# Substitutions in a nanobody against an ArsR family regulator

The target is an ArsR family transcriptional regulator from Candidatus Nanopusillus sp.

Target sequence: MVRDLIMNILEEKREITLNELVKASKLHYGVLKRIIENLVMEGKVEIERKKNVHKQKKYELIVKLVT

Starting nanobody, numbered sequentially along the chain: QVQLVESGGGLVQAGGSLRLSCAVSGRTSSIYNIGWFRQAPGKEREFVAGINILLDFTYVADSAKGRFTISRDNAKNSVYLQMDSLKPEDTALYYCAAQVRPRPLRLDTEGIYDYWGQGTQVTVSS

The two are predicted to dock like this:
Amino acid sequence: MVRDLIMNILEEKREITLNELVKASKLHYGVLKRIIENLVMEGKVEIERKKNVHKQKKYELIVKLVT
Amino acid sequence: QVQLVESGGGLVQAGGSLRLSCAVSGRTSSIYNIGWFRQAPGKEREFVAGINILLDFTYVADSAKGRFTISRDNAKNSVYLQMDSLKPEDTALYYCAAQVRPRPLRLDTEGIYDYWGQGTQVTVSS
Repeated sequence: MVRDLIMNILEEKREITLNELVKASKLHYGVLKRIIENLVMEGKVEIERKKNVHKQKKYELIVKLVT
Repeated sequence: QVQLVESGGGLVQAGGSLRLSCAVSGRTSSIYNIGWFRQAPGKEREFVAGINILLDFTYVADSAKGRFTISRDNAKNSVYLQMDSLKPEDTALYYCAAQVRPRPLRLDTEGIYDYWGQGTQVTVSS
């Protein structure tokens, strides 16, 4: 299941930027976002804002397992 | 460190509409979710609708689905609950609440919300 792929990546990395999770999962962003929304709704994952050191974005989103 | 102030309640006839506002101040950057809850006399407080701030997705209780809409205005640091097709059963004190700590619980669970407003009364007459 695609959901299990996302959970396995998160279990290994514990936290990962949303951009890196798109790359690691090879999912279309819309599909990934919907999966993450469901995991957040269930309390299994959280999203944090992290200051982006890159010039184009002020912040980027971090996806983390909730433990 | 987060303050929430509800407004927009009042008396309305059945079938009518109201728009509730939740003005959010303080350390708003720490907020994960804003939820609306309600409590009728003699009943337990129940979830109505919520919004995840970072992903900007909404979730609505079955009892309100299709009738209530939650939205956000970032410029005003406010969250709104548009309540349409109101019924006498919707009569309650409505609270907004903010989650600033992740918890391994569903987002419609009262216990994950750390800060609460004082509430605004909604009364729906027959």

All structures and outcomes here were computed by structure prediction, and none was measured in an assay.

## L105M and L107F

With L105M and L107F in CDR3, predicted engagement with the target fell far below that of the reference, meaning the best design so far (here, the starting nanobody).

The binder's L107 had rested against the target's helical V40 and M41, sharing a backbone hydrogen bond with M41, while L105 only grazed M41 through G43. The variant could not be placed reliably. A phenyl ring at 107 may have been too bulky for such a close approach, though the two substitutions were not tested separately.

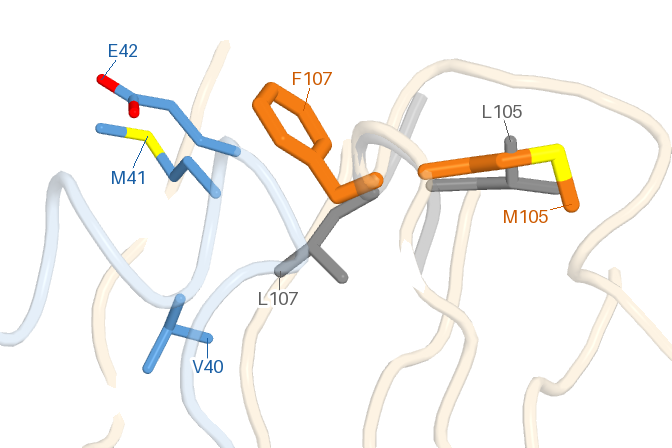
L107F and L105M near target V40, M41 and E42, with old side chains in gray, new ones in orange and target residues in blue. These views use one predicted model apiece and draw its polar contacts as dashes; the description keeps to bonds found in a majority of the models.

## F57Y and L105G

The complex carrying F57Y and L105G was predicted to bind far less tightly than the reference.

F57, in CDR2, had lain against the target's E37 and V40, and the model found no convincing arrangement for the variant. Tyrosine adds a hydroxyl that is costly to bury without a partner, while glycine at the peripheral position 105 could have loosened CDR3. Either might explain the loss.

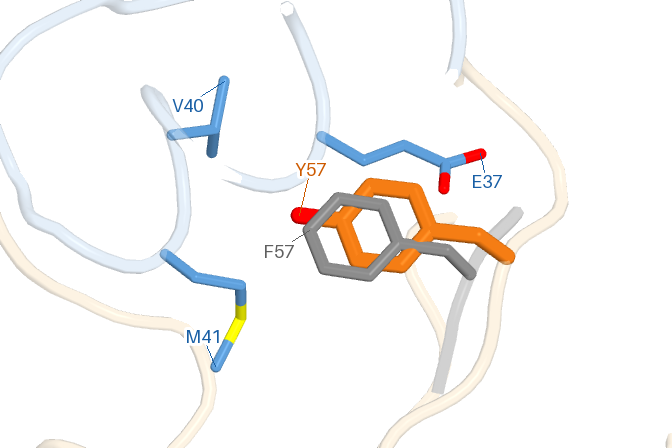
F57Y beside target E37, V40 and M41.

## N52F and F57K

The binder with N52F and F57K, both in CDR2, underperformed the reference by a wide margin in the prediction.

N52 had only brushed the target's V40, which F57 covered along with E37. No dependable binding mode emerged. Lysine might seem a good partner for a glutamate, but it probably could not replace the ring's nonpolar surface, and F52 may have crowded the loop.

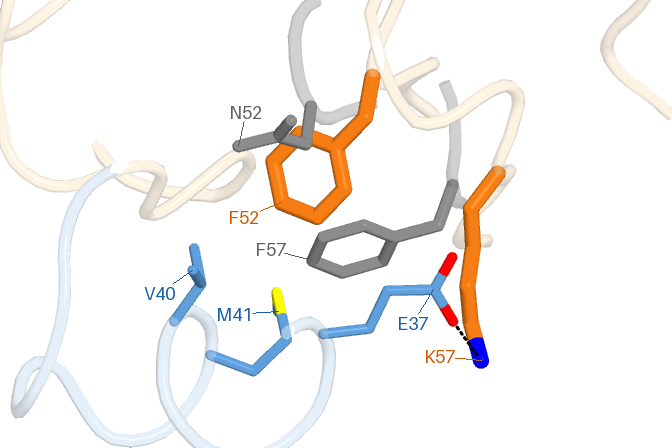
F57K and N52F near target E37, V40 and M41.

## Y32R and L55M

Y32R in CDR1 and L55M in CDR2 gave a predicted improvement on the reference.

Y32 had made only glancing contact with the target strand running from E46 to E48. R32 formed salt bridges with E46 and E48 and a hydrogen bond to the backbone of I47, a natural fit for a long cationic side chain facing an acidic strand. M55 kept the leucine's contacts with target E37 and I47 and added I36, though the backbone hydrogen bond to K33 was gone.

Both substitutions plausibly helped, and both were carried forward in the new reference.

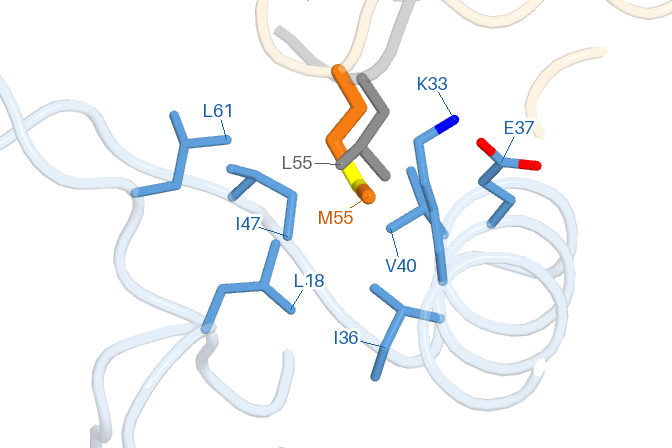
L55M among target L18, K33, I36, E37, V40, I47 and L61.

## L105A and L107N

Taking on L105A and L107N was expected to impair the binder's engagement severely.

L105 had just skimmed the target's E42 and G43, whereas L107 sat firmly on V40 and M41. The variant's position on the target was left uncertain. Asparagine is close to leucine in size but polar, so it was probably a poor match for those greasy side chains, although the alanine may share the blame.

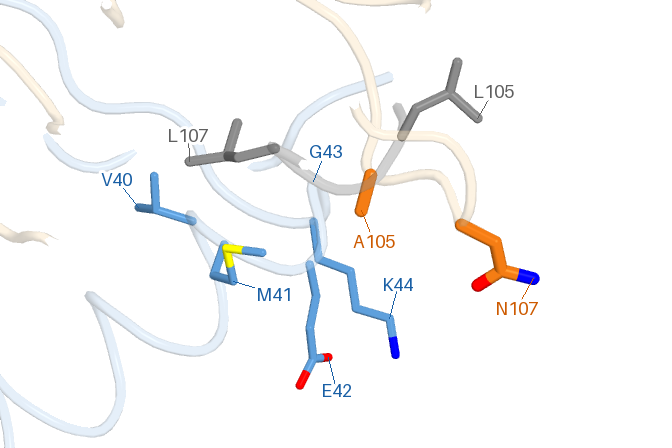
L105A and L107N laid onto the earlier design's pose, near target V40, M41, E42, G43 and K44.

## Y59I and P104F

With Y59I in CDR2 and P104F in CDR3, the modelled complex bound much less tightly than the reference.

I59 still met the target's M41, as the tyrosine had, and F104 still met V66 in a target loop. The contacts therefore did not explain the drop. Proline's hold on the shape of CDR3 may have mattered, as may the broad face of the tyrosine ring.

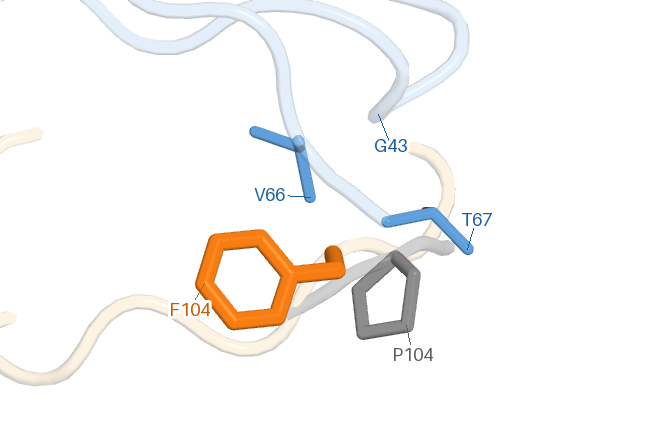
P104F beside target G43, V66 and T67.

## L105V and D108A

The binder with L105V and D108A in CDR3 was predicted to underperform the reference.

V105 stayed at the fringe of the interface, much like the leucine. D108 had leaned on the target's M41, but alanine kept no consistent contact. Elsewhere, binder F57 picked up M41 and M55 lost E37. Shortening residue 108 was the more visible change and may have left the methionine less well enclosed.

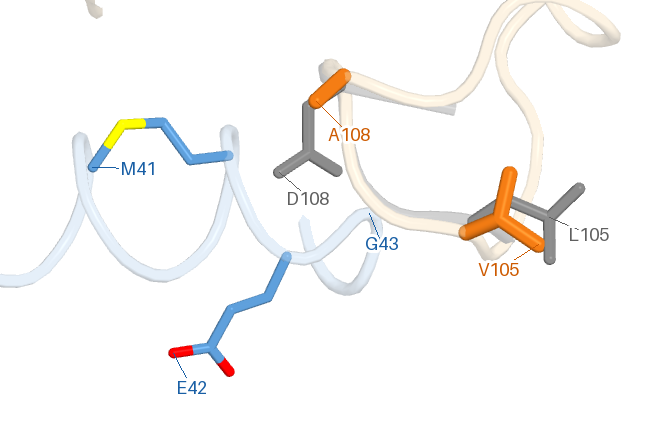
L105V and D108A near target M41, E42 and G43.

## P104D and D108K

P104D and D108K marked a steep predicted regression from the reference.

P104 had touched the target's V66 and D108 its M41, but the variant had no trustworthy placement. Aspartate at 104 would put a charge beside a valine and remove a proline's rigidity, while lysine reversed the charge at 108. Either could have disturbed the way CDR3 presented itself.

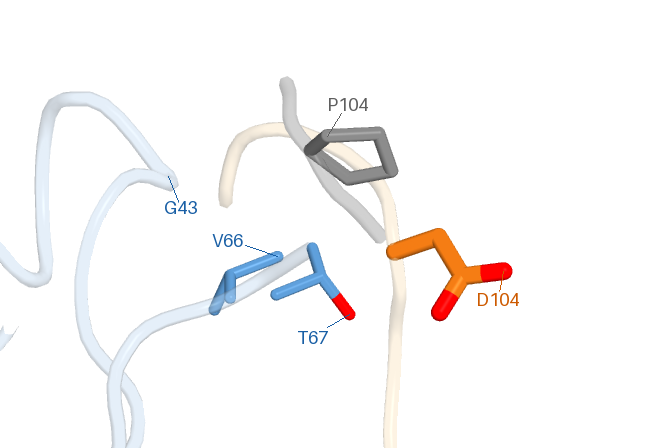
P104D beside target G43, V66 and T67.

## R103K and L107V

When the binder took on R103K and L107V in CDR3, its predicted engagement was enhanced.

K103, like the arginine, made only passing contact with the target's G43 and V66. V107 retained the contacts with V40 and M41 and the backbone hydrogen bond to M41. The differences appeared in CDR2, where M55 traded target I36 and E37 for L18 and K33, and F57 also reached K33.

A smaller hydrophobe at 107 may have let the nanobody settle differently, but neither substitution was isolated. Both were kept, and this design became the reference.

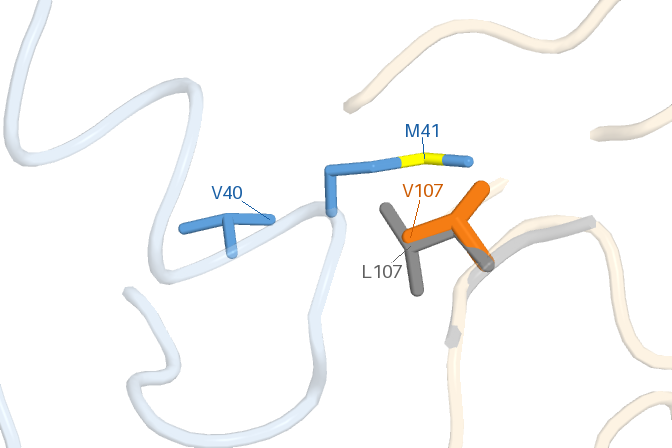
L107V against target V40 and M41.

## Y59T and V107P

The complex with Y59T and V107P was computed to bind far more weakly than the reference.

In the reference, Y59 lay against the target's E37 and M41 and hydrogen-bonded to the E37 backbone, while V107 made the backbone link to M41. The model could not settle on a placement for the variant. Threonine likely lacked the reach of tyrosine, and proline, which restricts the backbone and has no amide hydrogen, could have broken the link.

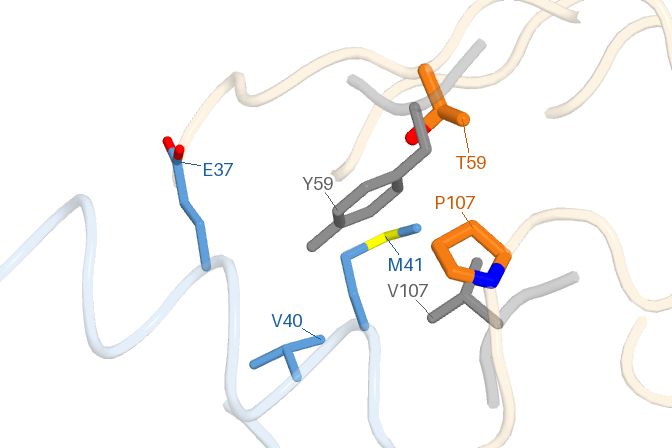
V107P and Y59T near target E37, V40 and M41.

## N52D and D108L

The binder with N52D and D108L fell well short of the reference in predicted binding.

L108 still contacted the target's M41, but the nanobody shifted, and residue 52 went from brushing V40 to brushing L61. Binder R32 lost its salt bridge with E46 and ended up against the like-charged target R49. L54 lost I47 and M55 lost L18, while the binder's framework F47 gained M41. Leucine looks like a good neighbor for methionine, yet any local benefit was apparently outweighed by the rearrangement.

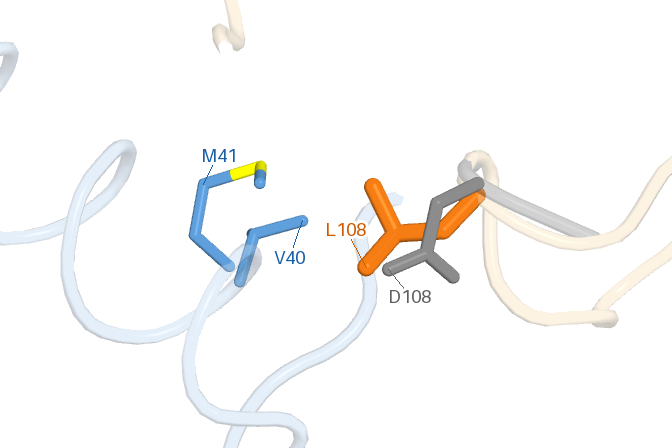
D108L near target V40 and M41, with the old binder laid onto the new pose.

## M55E and Y59I

For M55E and Y59I, the prediction was a large step back from the reference.

M55 had nestled among the target's L18, K33, I47 and L61, and Y59 had spanned E37 and M41. No credible complex was obtained. Even with K33 nearby, a carboxylate would probably be uncomfortable in that mostly hydrophobic pocket, and isoleucine has no hydroxyl to offer the E37 backbone.

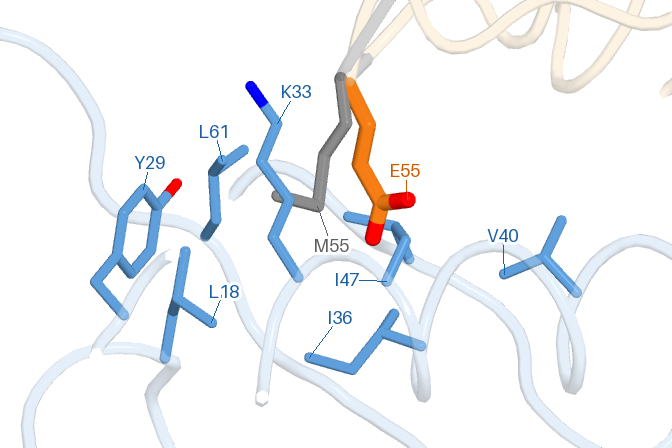
M55E laid onto the earlier design's pose, among target L18, Y29, K33, I36, V40, I47 and L61.

## M55Y and P102H

Adopting M55Y in CDR2 and P102H in CDR3 was predicted to weaken engagement greatly.

Y55 kept the target's L18 and L61 and made a backbone hydrogen bond to K33, but lost I47. H102 touched E48, where the proline had touched E46. Binder L54 lost I47 and R49, and Y59 lost its hydrogen bond to E37, although F57 gained I47 and Y59 gained V40. The rigid ring at 55 may have displaced its neighbors, with the histidine possibly contributing.

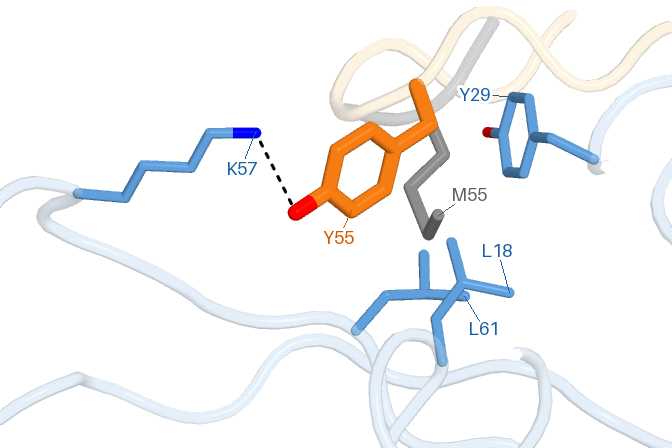
M55Y near target L18, Y29, K57 and L61, with the old binder laid onto the new pose.

## R106L and V107L

The complex bearing R106L and V107L was expected to bind much less tightly than the reference.

R106 had lain against the target's E42, next to V107 on V40 and M41, and the variant could not be positioned with any certainty. Leucine at 107 had been accommodated in earlier references, so suspicion falls more on R106L, which removed a positive charge beside a glutamate. That remains an inference.

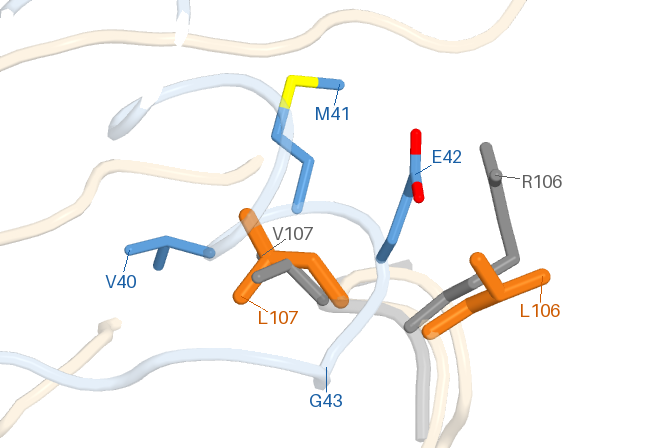
V107L and R106L near target V40, M41, E42 and G43.

## Y59A and D108E

The binder with Y59A and D108E trailed far behind the reference in the prediction.

Both new residues made only faint contact with the target's M41, and the hydrogen bond to E37 disappeared. The nanobody shifted, with F57 moving onto M41, M55 leaving L18 and V107 leaving V40. Y59 and D108 appear to have bracketed the methionine in a way that alanine and the longer acid did not reproduce.

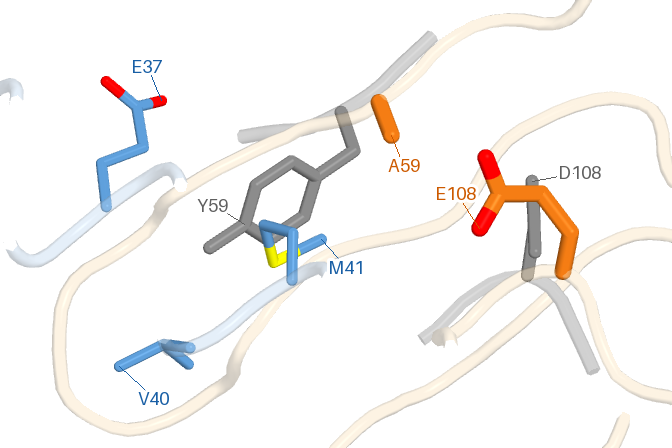
Y59A and D108E near target E37, V40 and M41.

## L54I and Y59K

L54I and Y59K, both in CDR2, registered as a major predicted regression from the reference.

I54 kept the target strand's I47 and E48 but no longer reached R49, which now had the binder's like-charged R72 nearby. K59 gave up E37 and scarcely met M41. F57 gained M41, but V107 lost V40 and D108 lost M41. Lysine seemed unable to stand in for the aromatic ring, and isoleucine's earlier branching may have suited the strand less well.

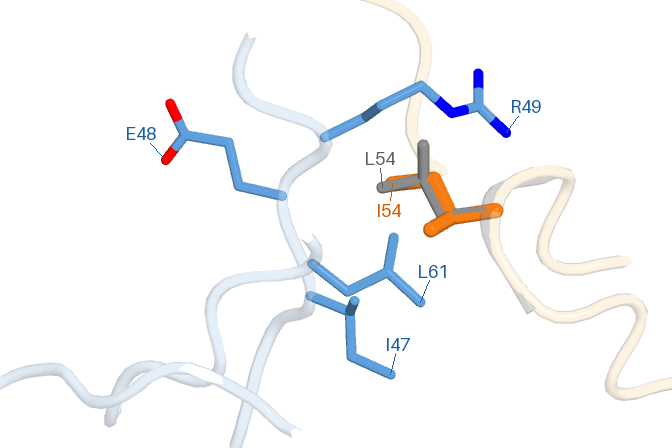
L54I beside target I47, E48, R49 and L61.

## R32Y and M55L

Restoring the starting residues through R32Y and M55L was predicted to impair engagement sharply relative to the reference.

Y32 lay against the target's E46 and E48 and hydrogen-bonded to E48, but the salt bridge with E46 was lost. L55 kept I47 and L61 without reaching L18 or K33. New contacts from binder L54 to L61 and P102 to V66 did not compensate. This supported the value of arginine and methionine as a pair, without separating their contributions.

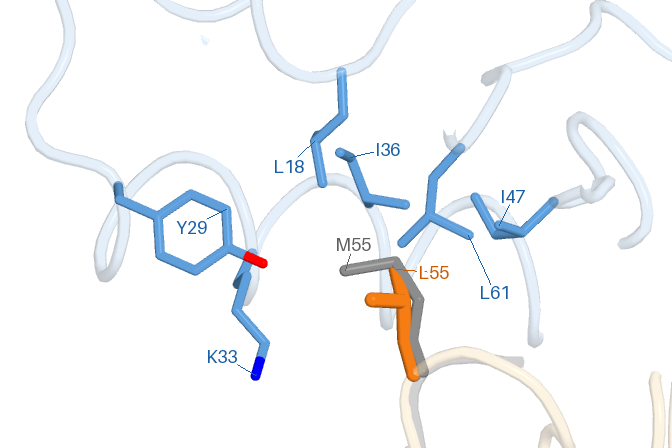
M55L among target L18, Y29, K33, I36, I47 and L61.

## What this target wants from a binder

The best design overall carried Y32R, L55M, R103K and L107V. It was predicted to bind better than the starting nanobody, with a confidently modelled interface.

Its sequence: QVQLVESGGGLVQAGGSLRLSCAVSGRTSSIRNIGWFRQAPGKEREFVAGINILMDFTYVADSAKGRFTISRDNAKNSVYLQMDSLKPEDTALYYCAAQVRPKPLRVDTEGIYDYWGQGTQVTVSS

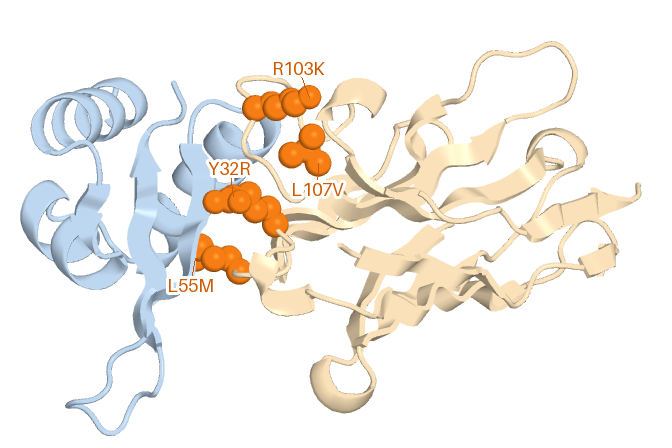
The whole final complex, with the target in pale blue, the binder in pale orange and side chains that differ from the start as orange spheres.

The predictions favor nonpolar coverage of the target's helical face, flanked by positive charge. At binder position 55, they favor a flexible hydrophobe such as methionine, reaching target L18, K33, I47 and L61. Beside it, F57 covers K33, I36, E37 and V40, and L54 follows the strand from I47 to R49. The favored partners for the target's acids are arginines, with binder R32 bridging to E46 and R106 lying against E42.

Target M41 is the other focus. The models favor surrounding it with Y59, whose hydroxyl can reach the E37 backbone, the short acid D108, and a modest aliphatic residue at 107 that preserves the backbone hydrogen bond. Binder P102 and P104 complete the interface at target E46 and V66.

The predictions argue against charge or an aromatic ring at 55, against tyrosine or lysine at 57, against aromatic, polar or proline residues at 107, and against replacing Y59, D108 or those CDR3 prolines. Every substitution came with a partner, so these preferences are inferences from pairs.